# A nanobody against a fungal TUDOR domain protein

The surface this nanobody covered ran from a short acidic helix across neighboring strands to a loop, with small hydrophobic patches among the charges. It belonged to a hypervirulence associated protein TUDOR domain-containing protein from Dikarya, of which the sequence here may be a single domain.

Target sequence: MPASDSKIEDKHGEPINVGDTVAMKSHGGRQYGEVVDLLTTKEQTDEVGAKNPPKVLYDTQTGHRVWHNPGALVHGTDPTK

Starting nanobody (VHH, 126 residues): EVQLVESGGGLVQAGDSLRLSCTASGRTSAINTAAWFRQAPGKEREFVSVIRLSDGSTDYADSVRGRFSISADSAKNTVYLQMNSLKPEDTAVYYCAVPFLNLLPRGLRESDLKHWGQGTQVTVSS

Co-folded model of the target and the binder:
Amino acid sequence: MPASDSKIEDKHGEPINVGDTVAMKSHGGRQYGEVVDLLTTKEQTDEVGAKNPPKVLYDTQTGHRVWHNPGALVHGTDPTK
Amino acid sequence: EVQLVESGGGLVQAGDSLRLSCTASGRTSAINTAAWFRQAPGKEREFVSVIRLSDGSTDYADSVRGRFSISADSAKNTVYLQMNSLKPEDTAVYYCAVPFLNLLPRGLRESDLKHWGQGTQVTVSS
């Protein structure tokens, strides 16, 4: 792992940027949507009630704003890929 | 913690211009998105404008688009709202607000905004 690198990467090592579409499996199927922020500091994670940066903040296809670990996400709308 | 202070409000006539300022102090390095909201008497607070400081992108409520312009001077920790062609319906208390987040303008929701100024009154007479 790059010790000097703070890149935020999905499950496949692909960099995640604001505006990307990301997806994750959920209990009811799949959850996907557009990244609205990358939470890399304690101030940011505290703001949304998360811990342990980094987190990816995104808006789901159902209109909910959620956050998850970068490594739990894939790019696109299909979390099985 | 951050403190936001709005200024520049006042009593003006329809057609006039005003420039509001919002100056931040304290933990200003956590500010990457800043917004203006307004609340007229008896009405719900409504979105006016937002700027993302990292790339300068902006958005506006339809009721003010083309008349209001948001900008920032990061050296002064200040965000501005230039209000042109003011109308009586622009009468309100104007608030600046920030989240400690770096949101795209289209991604801003009022519920994200946890840090608010005390507001500045703008009154536009006919």
């Amino acid at each position: 792992m790059p010790a000097s690198d703070s890149k935020i990467e999905d499950k496949h090592g692909e960099p995640i940027n604001v505006g990307d579409t990301v997806a994750m499996k959920s209990h009811g199927g799949r959850q996907y949507g557009e990244v609205v922020d990358l939470l890399t500091t304690k101030e940011q994670t505290d703001e949304v009630g998360a811990k342990n940066p980094p987190k990816v903040l995104y808006d789901t296809q159902t209109g909910h704003r959620v956050w998850h670990n970068p490594g739990a996400l894939v790019h696109g709308t299909d979390p099985t890929k | 913690e951050v403190q936001l202070v709005e200024s520049g409000g006042g009593l003006v006539q329809a057609g006039d211009s005003l420039r509001l300022s919002c100056t931040a102090s304290g933990r200003t390095s956590a500010i990457n998105t800043a917004a203006w909201f307004r609340q007229a008497p008896g009405k719900e607070r409504e979105f006016v404008s937002v700027i993302r400081l990292s790339d300068g992108s902006t958005d506006y409520a339809d009721s003010v688009r083309g008349r209001f312009s948001i900008s920032a001077d990061s050296a002064k920790n200040t965000v501005y709202l230039q209000m042109n062609s003011l109308k009586p319906e622009d009468t309100a208390v104007y608030y600046c607000a920030v989240p400690f987040l770096n949101l795209l303008p289209r991604g801003l929701r009022e519920s994200d905004l946890k840090h608010w100024g005390q507001g500045t009154q703008v009154t536009v007479s006919s």

All structures and binding outcomes here came from computer prediction, and nothing was tested at the bench. Residues are numbered sequentially along each chain, with no antibody numbering scheme. A script chose the mutations, and each variant was compared with the parent, meaning the best design up to that point.

## CDR3 across the target's strands

R106->F was likely a setback for binding. In the parent, the binder's R106 in CDR3 formed a salt bridge with the target's E34, a strand residue. Phenylalanine has no charge to offer a carboxylate, and the variant could not be placed on the target with any confidence. Losing the ion pair was the obvious suspect, though there was no reliable structure to confirm it. R106 stayed.

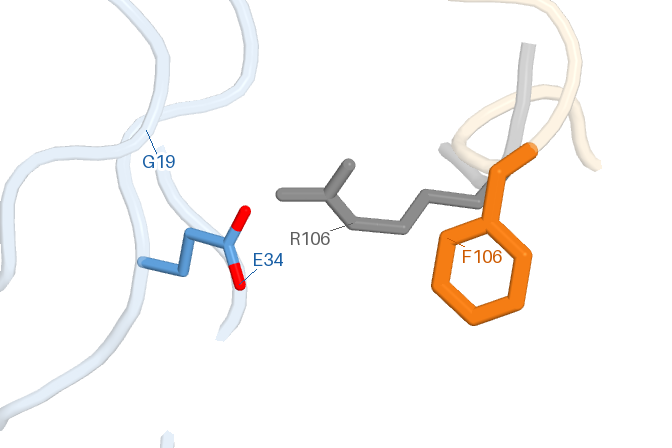
R106->F near the target's G19 and E34; in the close-ups, the old side chain is gray, the new one orange and the target's residues blue. In every panel, a dashed line is a polar contact in that particular model; the text goes by what most predictions agree on, which may be fewer bonds.

Relative to the parent, L108->R was predicted to disfavor complex formation strongly. The binder's L108 had no consistent contact with the target, and with arginine there the binding geometry became uncertain, so the contacts did not explain the result. One possibility was that the leucine helped hold CDR3 in shape, a job that a charged side chain would do poorly.

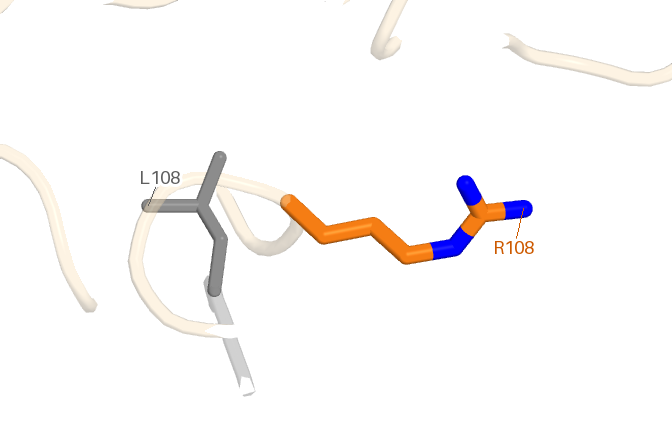
L108->R, overlaid on the parent's pose, with no target residue near enough to be drawn.

In this model, N102->S appeared to leave the binder much worse at binding the target. The binder's N102 made a backbone hydrogen bond to the target's D37. Serine could in principle make the same bond, yet the variant found no dependable docking position. I inferred that the asparagine side chain mattered indirectly, perhaps by stabilizing the turn that presented the backbone.

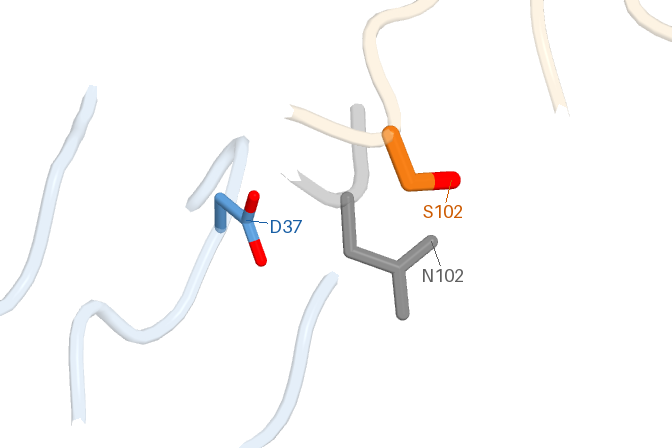
N102->S beside the target's D37.

The N102->D variant was predicted to be a far weaker binder than the parent. Aspartate is almost the same shape as asparagine, but again no trustworthy complex emerged to show the bond to the target's D37. Repulsion from D37 might have contributed, although that could not account for neutral serine. What both replacements lacked was the side-chain amide, so that seemed the better common explanation. N102 was retained.

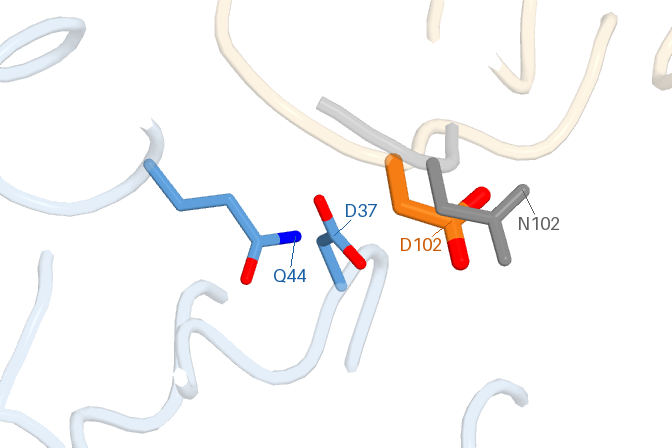
N102->D, overlaid on the parent's pose, with the target's D37 and Q44.

The way I read the prediction, L103->Y was a loss for binding. The binder's L103 rested against the target's V36, an ordinary pairing of aliphatic side chains. With tyrosine, the placement of the nanobody was unresolved. The larger, more rigid ring and its polar hydroxyl may have fitted this small hydrophobic spot badly.

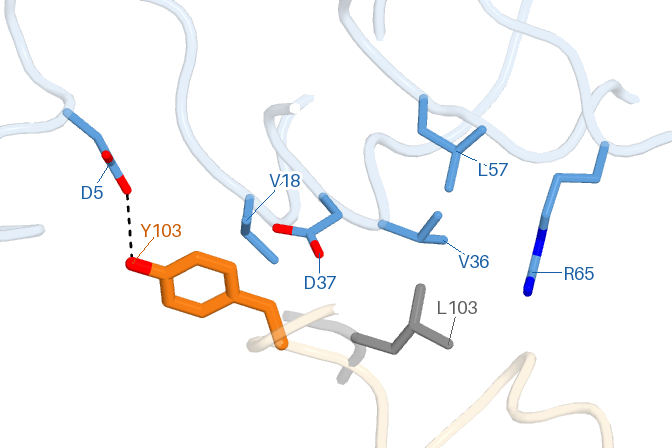
L103->Y among the target's V18, V36, D37, L57 and R65.

## The CDR3 stem and the middle of the loop

P99->I was likely a large improvement in binding. The binder's P99, near the start of CDR3, only grazed E47 in the target's helix, whereas isoleucine sat firmly against it. Next door, the binder's F100 gained side-chain contact and a backbone hydrogen bond with the target's Q44, and L101 traded its packing against E47 for a backbone hydrogen bond to it. In exchange, the binder's L104 drew back from the target's V18, and K114 lost its hydrogen bond to the E47 backbone.

Proline restricts the backbone, so removing it may have let this stretch settle more closely along the helix. This variant became the parent.

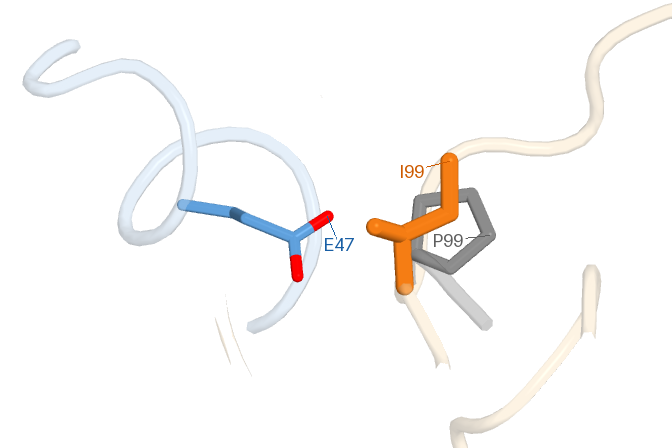
P99->I next to the target's E47.

Against that parent, R109->A was predicted to make complex formation much less favorable. The binder's R109 had formed a salt bridge with the target's D59, hydrogen-bonded to the backbone of G63 and lain alongside R65, despite their like charges. Alanine could supply none of this, and the variant had no credible bound arrangement. Those interactions apparently outweighed any repulsion between the arginines.

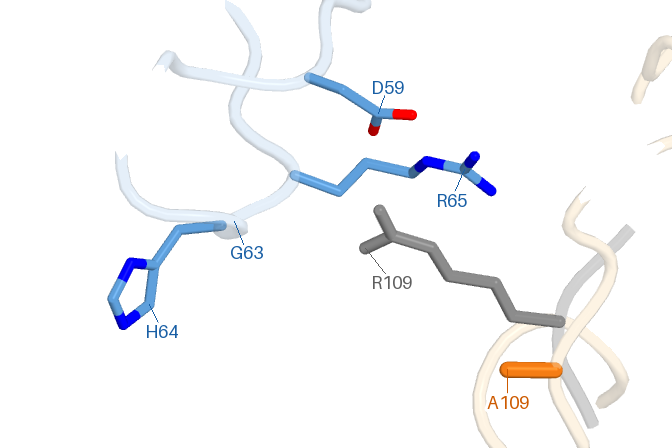
R109->A with the target's D59, G63, H64 and R65.

L104->F appeared, in the model, to make the binder worse at holding the target. The binder's L104 was only brushing the target's V18 in this parent, and the larger phenylalanine found no lasting contact at all. The helix end shifted too. The binder's L101 now leaned on the target's Q44 and E47 but lost its backbone hydrogen bond to E47, while I99 lost its contact with E47 and F100 its packing against Q44. The ring seemed to disturb the loop without gaining anything locally, and leucine stayed.

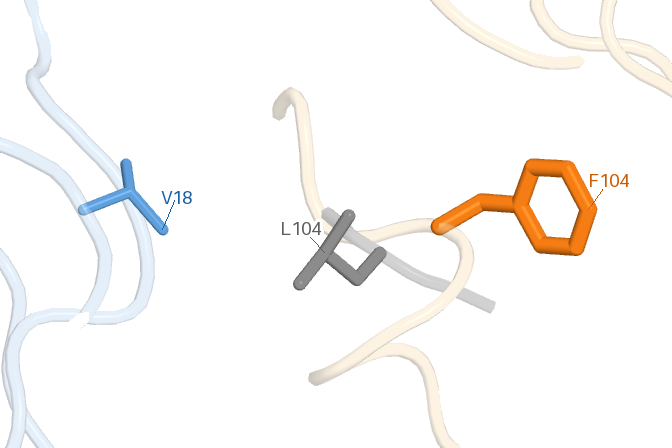
L104->F near the target's V18.

## Around the target's R65

As a variant of the P99->I parent, G107->N was predicted to be a stronger binder. The binder's G107 had contributed a backbone hydrogen bond to the target's R65. Asparagine preserved it and added side-chain contact with the target's V36. Elsewhere, the binder's L104 returned to V18, the salt bridge from R106 to E34 was present again, and D112 nestled against R65.

Asparagine tolerates many of the backbone angles that glycine adopts, so it may have kept the turn while filling unused space. The mutation was carried forward alongside I99.

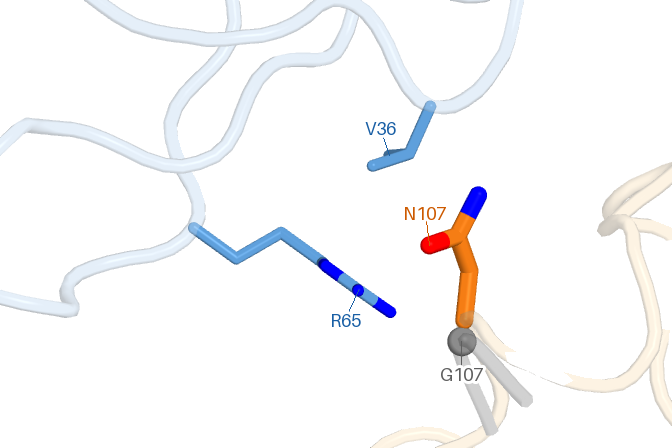
G107->N with the target's V36 and R65.

As I saw it, D112->W was a predicted loss for binding. The binder's D112, late in CDR3, had both touched the target's R65 and formed a salt bridge with it. Tryptophan still lay against R65 and also reached the target's V48, but the ion pair was gone. The binder also lost the L101 backbone hydrogen bond to E47, the L103 contact with V36 and the K114 contact with E47. Extra hydrophobic surface apparently could not repay the missing charge and the disturbance around it.

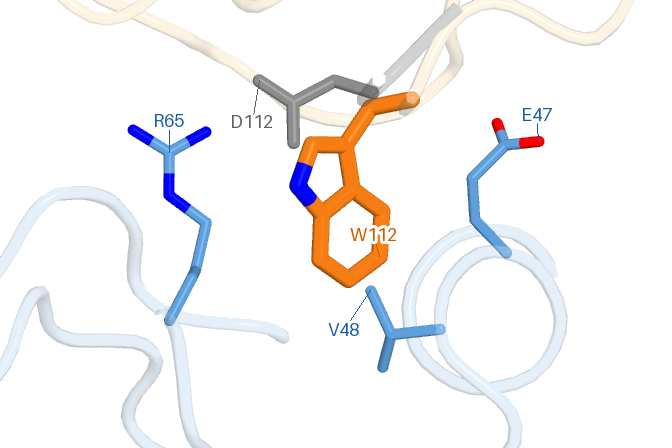
D112->W with the target's E47, V48 and R65.

## The hydrophobic patches at the target's V48 and V36

L101->G was likely a wash for binding. The binder's L101 had made a backbone hydrogen bond to the target's E47 and tucked its side chain against V48 and L57. Glycine kept the hydrogen bond and gave up the hydrophobic contacts, while the binder's L103 picked up a contact with the target's D37. The leucine side chain therefore looked dispensable, or at least easily compensated for. With nothing gained, the parent kept L101.

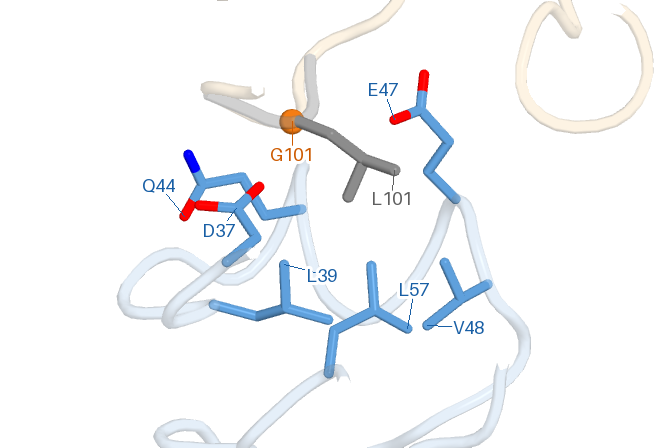
L101->G with the target's L39, Q44, E47, V48 and L57.

Compared with the parent, L101->N seemed, in the prediction, to work heavily against complex formation. Like glycine, asparagine kept the backbone hydrogen bond to the target's E47 and lost the contacts with V48 and L57. The lost packing alone could not explain the difference between them. My inference was that a polar amide beside this hydrophobic patch paid for shedding water without finding a partner, a cost that neither leucine nor glycine incurred.

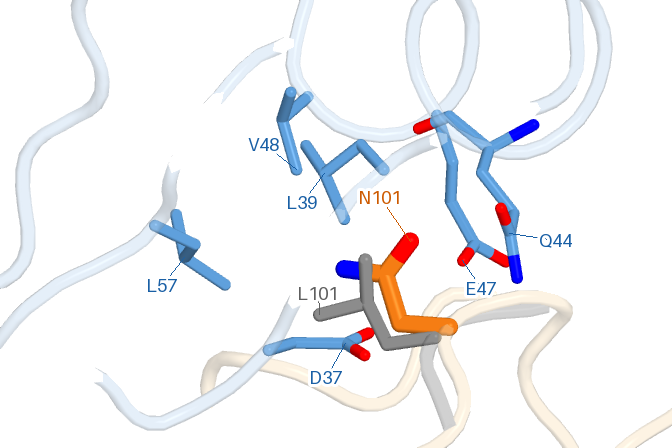
L101->N with the target's L39, Q44, E47, V48 and L57.

In this model, N107->Y appeared to leave the binder no better or worse at binding. Tyrosine retained the asparagine's contact with the target's V36 and the backbone hydrogen bond to R65. It also reached the target's V18 and E34, hydrogen-bonding to the latter. However, the binder's L104 lost V18 and R106 lost its salt bridge with E34. The ring seemed to take over its neighbors' partners, which would explain the even trade, and N107 remained.

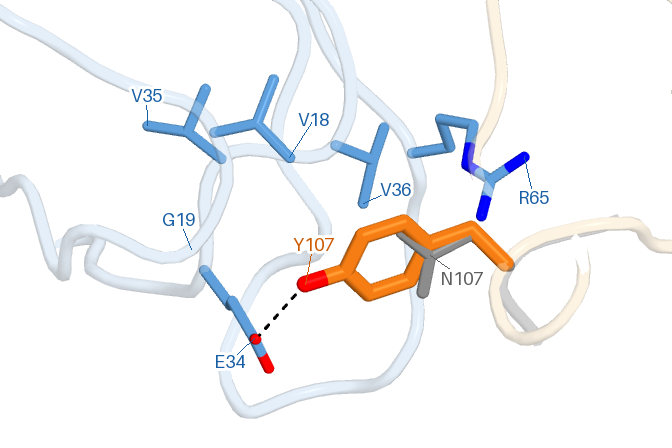
N107->Y with the target's V18, E34, V36 and R65.

## CDR1 and CDR3 at the acidic helix

As a variant of the parent, N32->D was expected to bind far more weakly. The binder's N32 in CDR1 made only glancing contact with the target's Q44, and so did the aspartate. The changes showed up in CDR3, where I99 came off the target's E47 and F100 lost both its packing and its backbone hydrogen bond with Q44. A new negative charge facing a helix that carries E43 and E47 may have pushed this part of the binder away.

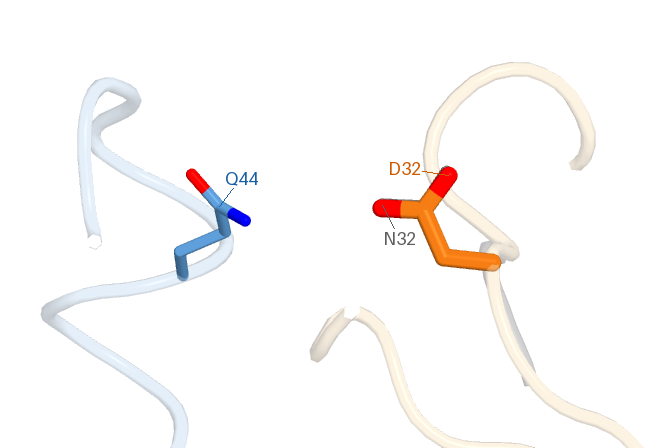
N32->D near the target's Q44.

By my reading of the model, I99->S was a gain for binding. Where the binder's isoleucine had pressed against the target's E47, serine formed a hydrogen bond with it. The binder's L101 switched from a backbone hydrogen bond with E47 back to packing against it, and D112 no longer nestled against R65, though their salt bridge held.

Both isoleucine and serine were favored over proline, which fitted the idea that backbone freedom mattered here. The hydroxyl was plausibly the better match for a glutamate. The new parent carried S99 and N107.

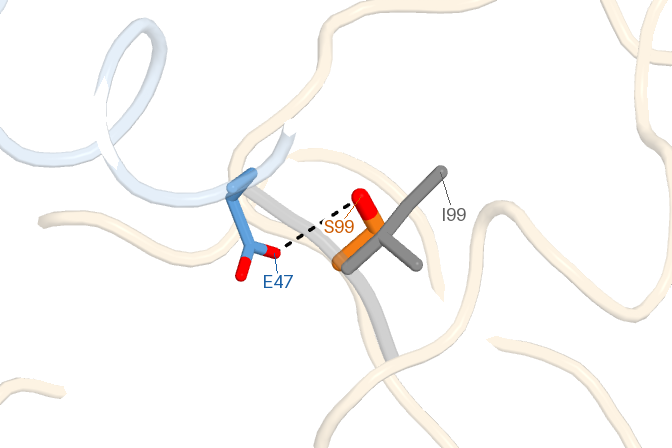
I99->S next to the target's E47.

R27->K likely made no real difference to binding. The binder's R27 in CDR1 had lain against the target's E43 and formed a salt bridge with it. Lysine kept the salt bridge without the close packing, suggesting that the charge was the useful part. The parent kept R27.

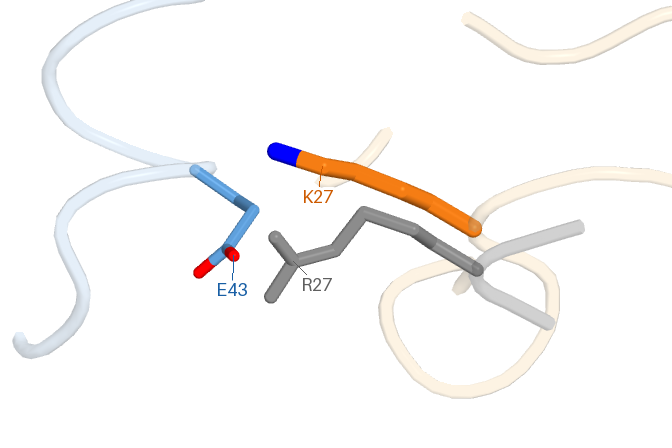
R27->K beside the target's E43.

## What the target's surface asked for

The best design overall was the starting nanobody with P99->S/G107->N. It was predicted to bind much better than the start, and its interface was modelled with confidence.

Final sequence: EVQLVESGGGLVQAGDSLRLSCTASGRTSAINTAAWFRQAPGKEREFVSVIRLSDGSTDYADSVRGRFSISADSAKNTVYLQMNSLKPEDTAVYYCAVSFLNLLPRNLRESDLKHWGQGTQVTVSS

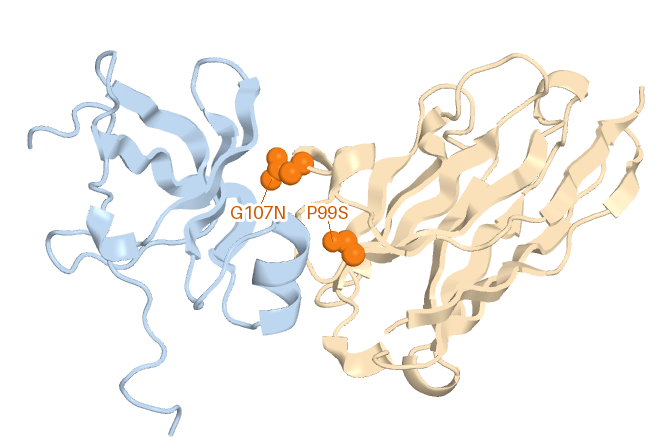
The whole final complex, with the target pale blue, the binder pale orange and the side chains that differ from the start shown as orange spheres.

At the target's helix, the predictions favored a small hydrogen-bonding residue at binder position 99, facing E47, with F100 lying along E43, Q44 and E47. The binder's K114 and H115 also met E47, though neither they nor F100 were varied. Arginine and lysine served equally at binder position 27, opposite E43. Position 101 accepted leucine or glycine beside the target's V48.

Across the strands and adjoining loop, the predictions favored matched charges, with the binder's R109 paired to the target's D59, D112 to R65 and R106 to E34. They preferred leucines at binder positions 103 and 104, against V36 and V18, and asparagine at 102, by D37. Position 107 did best with a side chain that reached V36 while the backbone stayed bonded to R65, and asparagine did that as well as tyrosine.

The changes to avoid in the binder, as far as these predictions went, were aspartate at 32, a return to proline at 99, asparagine at 101, serine or aspartate at 102, and arginine in place of the seemingly idle L108. Removing the charge at 109 was also disfavored, as were aromatic rings at 103, 104, 106 and 112.